Changing a minibinder against a Roadblock/LAMTOR2 domain protein

The target is a Roadblock/LAMTOR2 domain-containing protein from Desulfonauticus.

Here is the target sequence used: MSNILDRLTSLEGVKGVWISVGGRKKSKILLSLDDRVKEQLEQVVNYCQEIVKGEKIVLGCKTEYDFFLINVFSSDTYVVVWAGETIDSAILKMEIDIILEEFFENNKSLFKKFKFW

And here is the starting binder: MEPVAKLTVFAESDKPVQINFKLDGLPLFVTINKDGDASAEIADSDKYSVKVEPNEDITVDINIYRKDDDDQ

Predicted starting complex, target first:
């Protein structure tokens, strides 16, 4: 878990990362996030956790100041990345996707319920 | 006319995703369907209007305009 946090926060523009894996929560936050934005982010993640079935849910949200990429794999497993003035959110998303794929592949025993095939 | 707020969203999901946002304090309700079609509503429609425009691929631009800037 700490390795994926370090890899994600090392990406250019990333300001914070929140992870839950099987309900175990960790975060690495480099800048302060407004409490109202944090509450809204939590509400979005909670909603996705309630509806996710089988396939993961991916949400991207870009404003003038921020980019959020939310991956909800199950009711107890998610990865949220907060980035700022990132120049190209599509490139950042690709880099994040690679890290996530490697992480879940390396931790198959923890996540067999997400990757049955 | 320039929007007072701009949001670009996308979703990858088997099911319709309904998301409640507060963009700069404005309650905004977004629905993104499986086929990439999207809609949005804003709670204070007296002061603001919302324009939803599909972008390339699966992204959707949501632009919010202040009605006071247009007519009043």
């Amino acid at each position: 878990m700490s390795n994926i946090l370090d890899r994600l926060t090392s990406l250019e523009g990333v300001k914070g990362v929140w992870i839950s894996v099987g309900g175990r929560k960790k975060s690495k936050i480099l800048l302060s996030l407004d409490d109202r934005v944090k509450e809204q982010l939590e509400q979005v993640v909670n909603y996705c956790q309630e509806i996710v079935k089988g396939e993961k849910i991916v949400l991207g949200c870009k404003t003038e100041y921020d980019f959020f990429l939310i991956n909800v794999f199950s009711s107890d497993t998610y990865v949220v990345v907060w980035a700022g003035e990132t120049i190209d959110s599509a490139i950042l998303k690709m880099e994040i996707d690679i890290i996530l794929e490697e992480f879940f592949e390396n931790n198959k025993s923890l996540f067999k319920k997400f990757k049955f095939w | 006319m320039e929007p007072v707020a701009k949001l670009t969203v996308f979703a990858e999901s088997d099911k319709p995703v309904q998301i409640n946002f507060k963009l700069d304090g404005l309650p905004l309700f977004v629905t993104i369907n499986k086929d990439g079609d999207a809609s949005a509503e804003i709670a204070d429609s007296d002061k603001y209007s919302v324009k939803v425009e599909p972008n390339e691929d699966i992204t959707v631009d949501i632009n919010i305009y202040r009605k006071d800037d247009d007519d009043q």

Every structure and outcome that follows is a computed prediction, and none has been checked by experiment.

Trial 1. We begin with A11Q, in the binder's first strand, and the design ranks higher. Alanine only grazes the target's Val58 and Leu59, whereas the longer glutamine rests against Leu59. The binder's Phe10 and Ile19 give up their own contacts with that leucine, but reaching it from position 11 seems to be worth the trade. This becomes the working design.

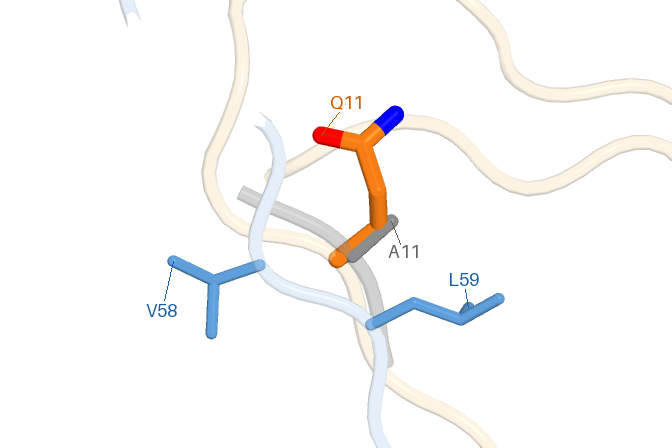
A11Q is shown with the old side chain in gray, the new one in orange, and the target's Val58 and Leu59 in blue. These views use one predicted model apiece and draw its polar contacts as dashes; a bond that most other predictions lack is treated as absent in the text.

Trial 2. With K22N, in the second strand, computed binding goes up. Lysine and asparagine both hydrogen-bond to the target's Gln40 through their backbone, so the contacts do not explain why the shorter, uncharged side chain does better. Asn22 joins Gln11 in the working design.

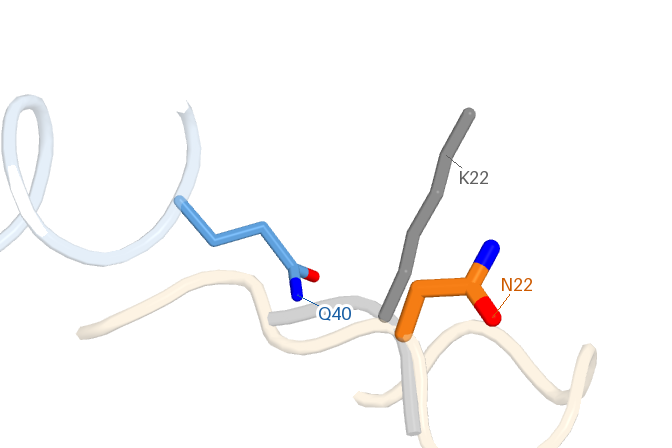
K22N is shown beside the target's Gln40.

Trial 3. E12D shortens an acidic side chain in the loop after the first strand, and predicted binding is much weaker. Aspartate still lies against the target's Val58 and keeps the backbone hydrogen bond to it, but the salt bridge to the target's Lys93 is gone. The charge is the same, so the likely problem is reach. A new contact between binder Leu23 and target Thr63 does not compensate, and Glu12 stays.

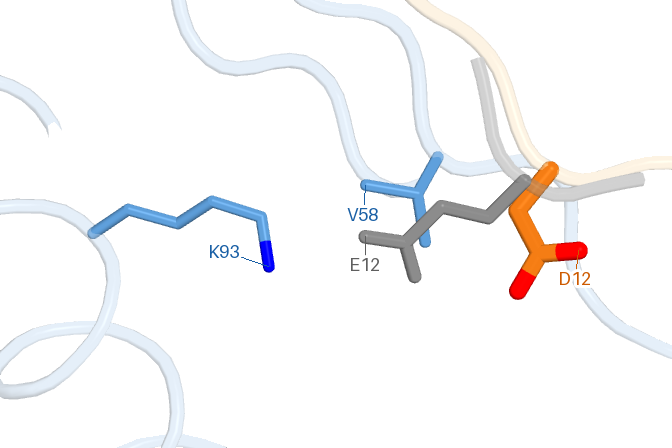
E12D appears with the target's Val58 and Lys93.

Trial 4. Q11A returns alanine to the first strand, now with Asn22 present, and the design ranks lower. Position 11 goes back to brushing the target's Val58 and Leu59. The binder's Phe10 regains Leu59, and its Leu7 and Phe21 meet the target's Cys61, yet these gains apparently count for less than glutamine's contact with Leu59. We keep Gln11.

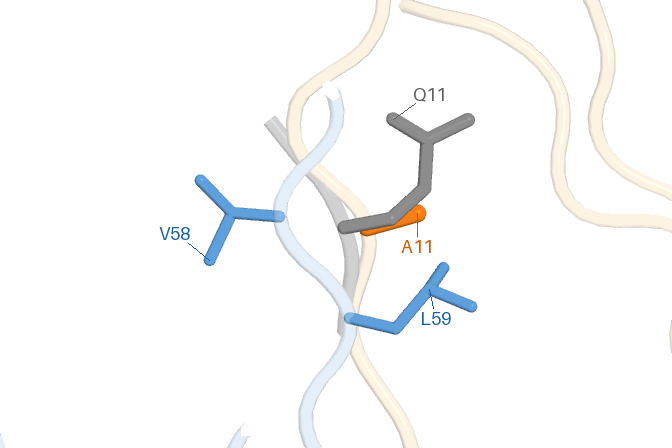
Q11A is drawn next to the target's Val58 and Leu59.

Trial 5. L7Y puts an aromatic ring on the first strand, and the result is far less likely to bind, by the model. Leucine only skims the target's Lys62 and Thr63. Tyrosine settles against Thr63, and binder Phe21 gains contact with target Cys61. Nothing in these added contacts accounts for the drop, so touching more of the target is no guarantee of improvement. Leu7 remains.

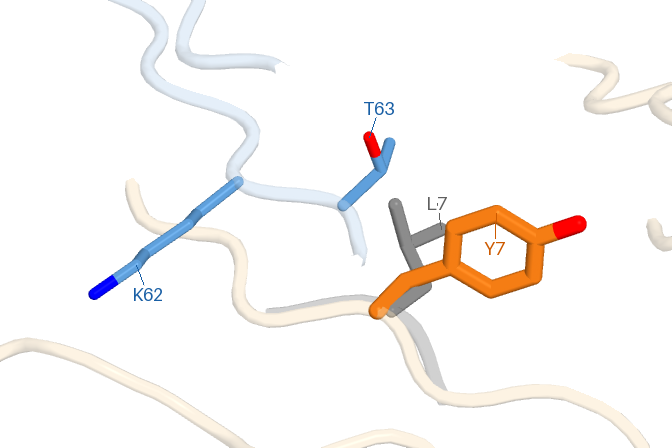
L7Y is shown near the target's Lys62 and Thr63.

Trial 6. Back in the loop, E12I makes computed binding fall sharply. Isoleucine touches the target's Ile57, but glutamate's salt bridge to target Lys93 and its backbone bond to target Val58 both disappear, and the binder shifts. The target's Lys62 and Gly60, formerly paired with the backbone of binder Thr8 and Phe10, now pair with binder Lys6 and Thr8, while binder Val9 replaces Gln11 against target Leu59. The strand has slipped by two residues, which suggests that position 12 helps set its register. The change is discarded.

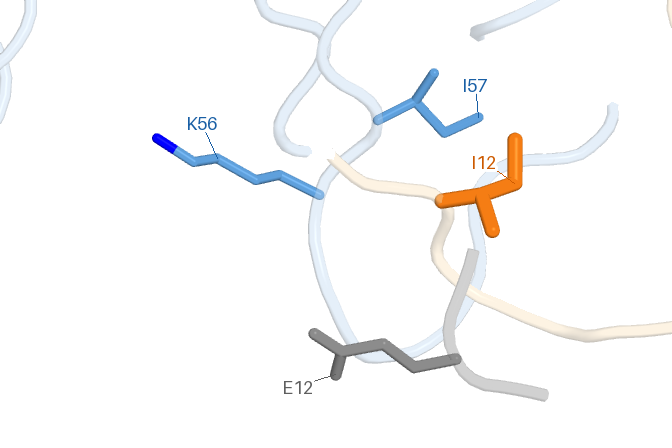
E12I is shown with the old binder laid onto the new pose, beside the target's Lys56 and Ile57.

Trial 7. V17L lengthens a hydrophobic side chain in the second strand, and this is expected to be a stronger binder. Valine leans on the target's Tyr47, while leucine also reaches its Ile57 and Leu59, probably filling the nonpolar space between helix and strand more completely. Binder Ile19 gains Tyr47 and binder Phe21 gains target Cys61, although binder Ser13 lets go of Ile57. Leu17 is carried forward with Gln11 and Asn22.

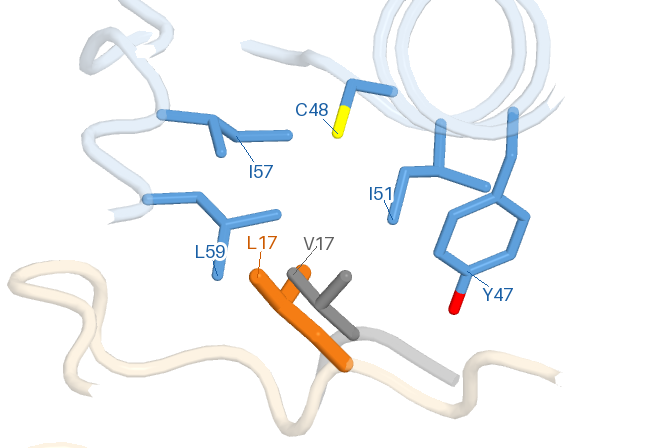
V17L sits among the target's Tyr47, Cys48, Ile51, Ile57 and Leu59.

Trial 8. Further along that strand, I19P weakens predicted binding. Isoleucine lies against Val44 and Tyr47 on the target's helix, and proline trades these for the target's Leu59. The binder's Gln11 also loses Leu59, and its Leu17 loses Tyr47. Proline constrains the backbone and lacks an amide hydrogen, so it may distort the strand as well as leave the helix less covered. Ile19 is retained.

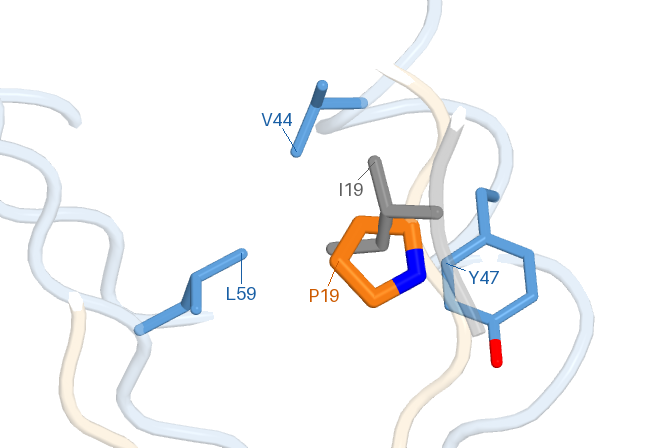
I19P appears with the target's Val44, Tyr47 and Leu59.

Trial 9. With F21I, also in the second strand, the design ranks far lower. The phenylalanine ring rests on the target's Cys61, whereas isoleucine makes only a glancing contact with the target's Gln40. Binder Ser13 recovers target Ile57, but binder Ile19 loses target Val44. Being hydrophobic is apparently not enough here, and the ring's length and flat shape may be what matter. Phe21 stays.

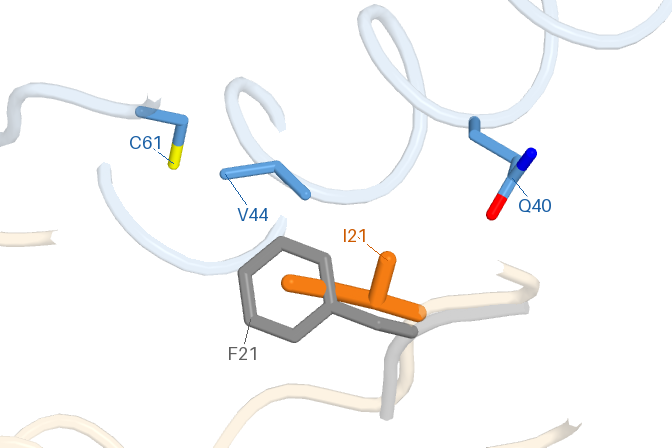
F21I is drawn with the target's Gln40, Val44 and Cys61.

Trial 10. D14K reverses a charge in the binder's loop, and computed binding goes down a long way. Aspartate has no lasting contact with the target in the working design. Lysine lies alongside the target's Glu55 and forms a salt bridge with it, while binder Ser13 and Ile19 pick up target Ile57 and Leu59, respectively. All of that looks favorable, leaving the loss unexplained. The working design keeps Asp14.

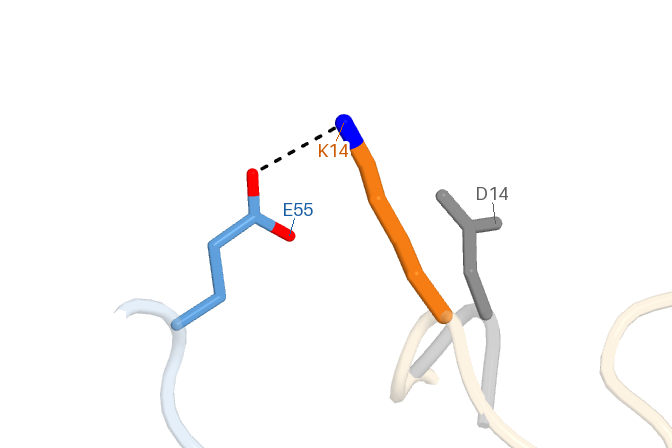
D14K is shown beside the target's Glu55.

Trial 11. At the next loop position, K15H gives a design that is less likely to bind, by the model. Lysine donates a hydrogen bond to the backbone of the target's Ile51. Histidine loses that bond and only brushes the target's Ile51 and Lys53, plausibly because its shorter, stiffer side chain cannot put a donor in the same place. We stay with Lys15.

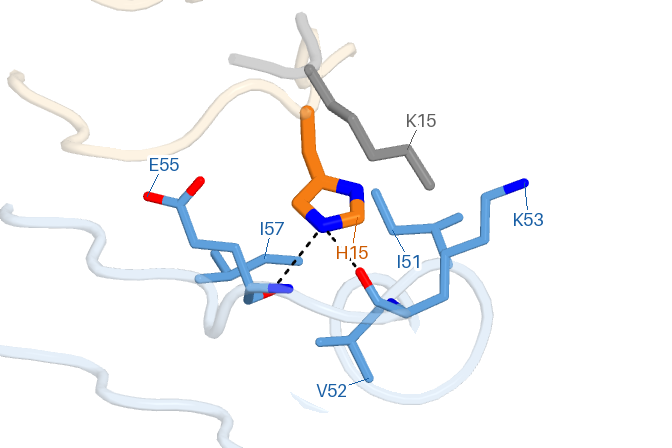
K15H appears near the target's Ile51, Val52, Lys53, Glu55 and Ile57.

Trial 12. F21Y adds a hydroxyl to the second strand's phenylalanine, and predicted binding is weaker. The ring leaves the target's Cys61 for its Gln40, and binder Ile19 gains target Leu59. The polar tip may sit poorly where the plain ring fits. Both tyrosine and isoleucine lose Cys61, which points to that contact as a useful one. The change is not kept.

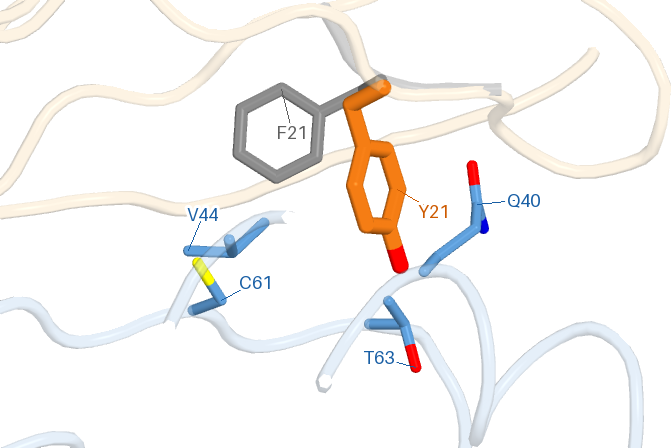
F21Y is shown with the target's Gln40, Val44, Cys61 and Thr63.

Trial 13. Q11A now comes on a working design that includes Leu17, and it ranks lower. Alanine again falls short of a firm contact with the target's Leu59. The binder's Ile19 moves from target Val44 to Leu59, while its Leu17 loses Leu59. Glutamine's advantage over alanine therefore holds with either valine or leucine at position 17, and Gln11 remains.

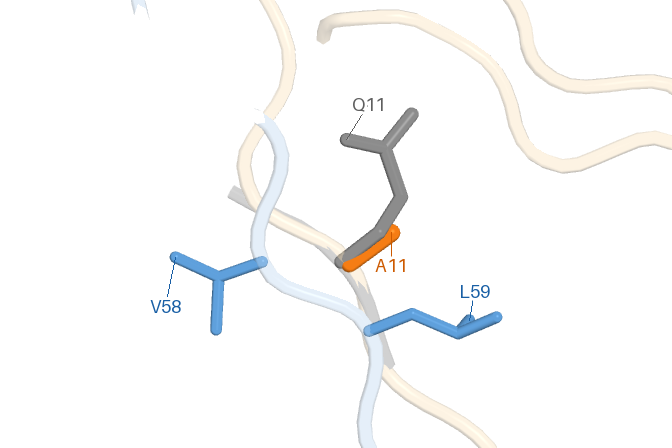
Q11A is drawn beside the target's Val58 and Leu59.

Trial 14. Q11H places a ring at the same position, and the design is expected to be a much weaker binder. Histidine gives up the target's Leu59 and scarcely reaches its Val58, though binder Ile19 picks up Leu59. Glutamine's flexible reach seems to matter more than bulk, but the contacts do not say why histidine costs more than alanine. The working design is unchanged.

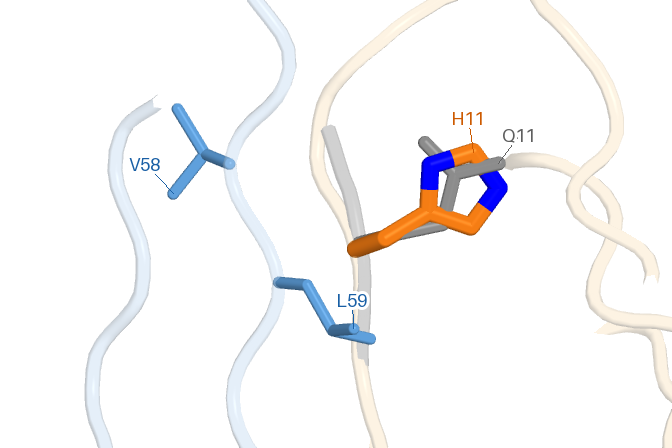
Q11H appears next to the target's Val58 and Leu59.

Trial 15. After K6N, early in the first strand, computed binding drops steeply. Lysine has only faint contact with the target's Lys62, Thr63 and Glu64, and asparagine only with Thr63. Farther away, binder Gln11 loses target Leu59, and binder Lys15 loses its hydrogen bond to target Ile51. Those distant losses may contribute, as might removing a positive charge near Glu64. Lys6 is kept.

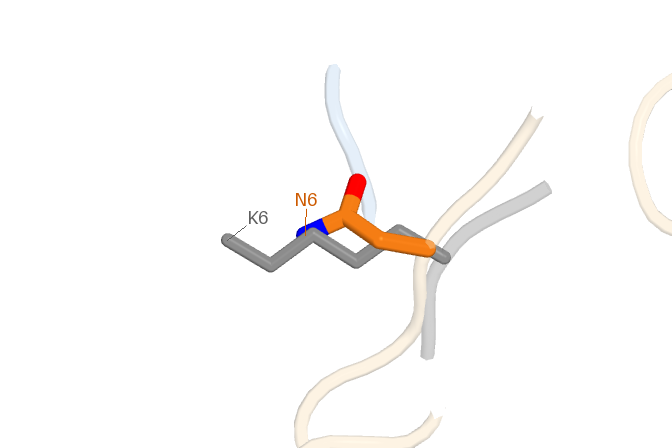
K6N is shown with no target residue close enough to be drawn.

Trial 16. L7V shortens the neighboring side chain, and the design ranks much lower. Leucine skims the target's Cys61, Lys62 and Thr63, and valine still skims Cys61 and Lys62. The larger differences are on the binder's second strand, where Leu17 and Ile19 both lose target Tyr47, and Ile19 takes over target Leu59 from Leu17. Leu7 may therefore help position other parts of the binder, and it stays.

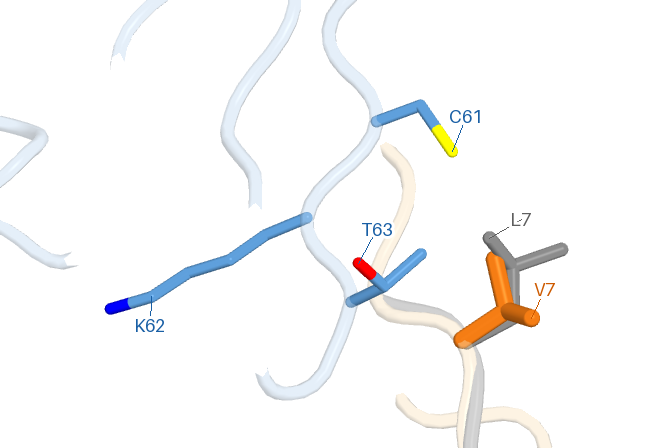
L7V is drawn with the target's Cys61, Lys62 and Thr63.

Trial 17. F10Y adds a hydroxyl to the ring on the first strand, and predicted binding weakens. Both residues form a backbone hydrogen bond with the target's Gly60 and lie against its Gly60 and Lys93. Only phenylalanine also nestles against the target's Phe67 and Leu69, a nonpolar patch that probably accommodates a hydroxyl poorly. We keep Phe10.

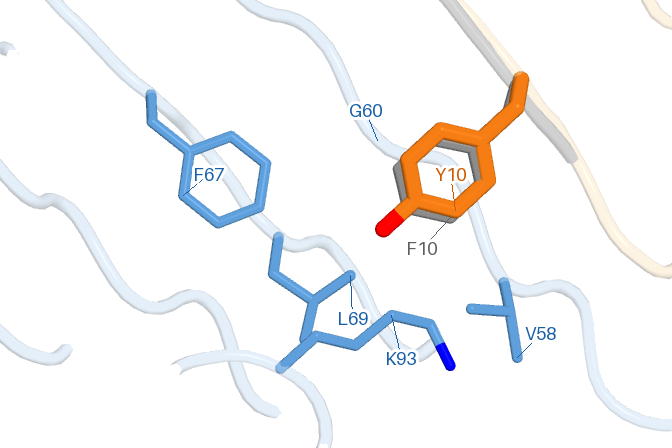
F10Y sits among the target's Val58, Gly60, Phe67, Leu69 and Lys93.

Trial 18. L7Y is tried with Leu17 in place, and by the model the design is far less likely to bind. Tyrosine presses against the target's Thr63, which leucine only grazes, and binder Ile19 swaps target Val44 for Leu59. These contacts hardly explain so large a loss. Since both a larger and a smaller residue do badly, leucine's particular shape may matter, and it is retained.

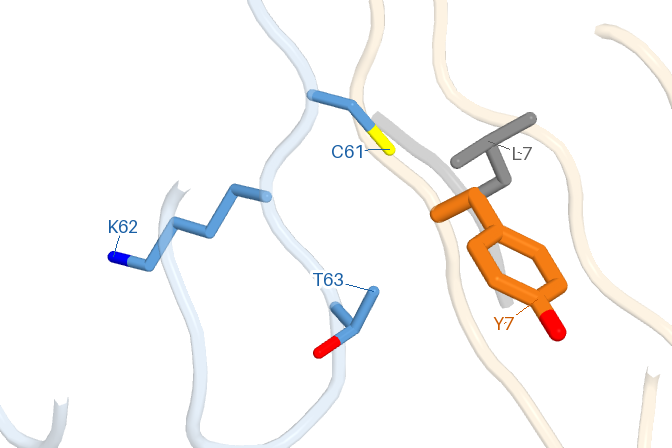
L7Y appears beside the target's Cys61, Lys62 and Thr63.

The best design overall carries A11Q, V17L and K22N. It ranks far higher than the start, and its interface is predicted with confidence.

Here is its sequence: MEPVAKLTVFQESDKPLQINFNLDGLPLFVTINKDGDASAEIADSDKYSVKVEPNEDITVDINIYRKDDDDQ

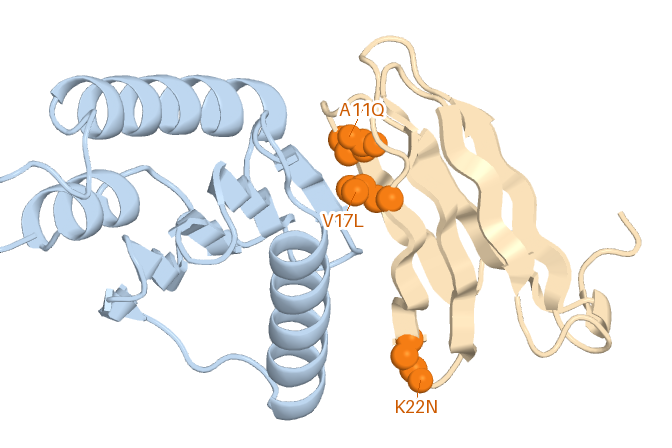
The whole final complex shows the target in pale blue and the binder in pale orange, with the side chains that differ from the start as orange spheres.

So what does this target want from a binder? The predictions favor a strand paired with the target's own, with binder Thr8, Phe10 and Glu12 making backbone hydrogen bonds to target Lys62, Gly60 and Val58. Along that stretch, they favor a plain aromatic ring at binder position 10 for target Phe67 and Leu69, a flexible glutamine at 11 for target Leu59, and an acid at 12 long enough to reach target Lys93.

Beyond it, they favor lysine at binder position 15 to bond with the backbone of target Ile51, and a hydrophobic face on the second strand. There, binder Leu17 spans target Tyr47, Ile57 and Leu59, binder Ile19 covers target Val44 and Tyr47, and binder Phe21 meets target Cys61. The backbone at binder positions 18 and 22 adds hydrogen bonds to target Tyr47 and Gln40, with asparagine preferred over lysine at 22.

In the binder, the predictions argue against tyrosine at 10 or 21, isoleucine at 21, alanine or histidine at 11, a shorter acid or isoleucine at 12, and proline at 19. They also favor keeping Lys6, Leu7 and Asp14. These residues make little or no contact with the target in the final design, yet every replacement tried there sharply lowers computed binding, even one that adds a salt bridge.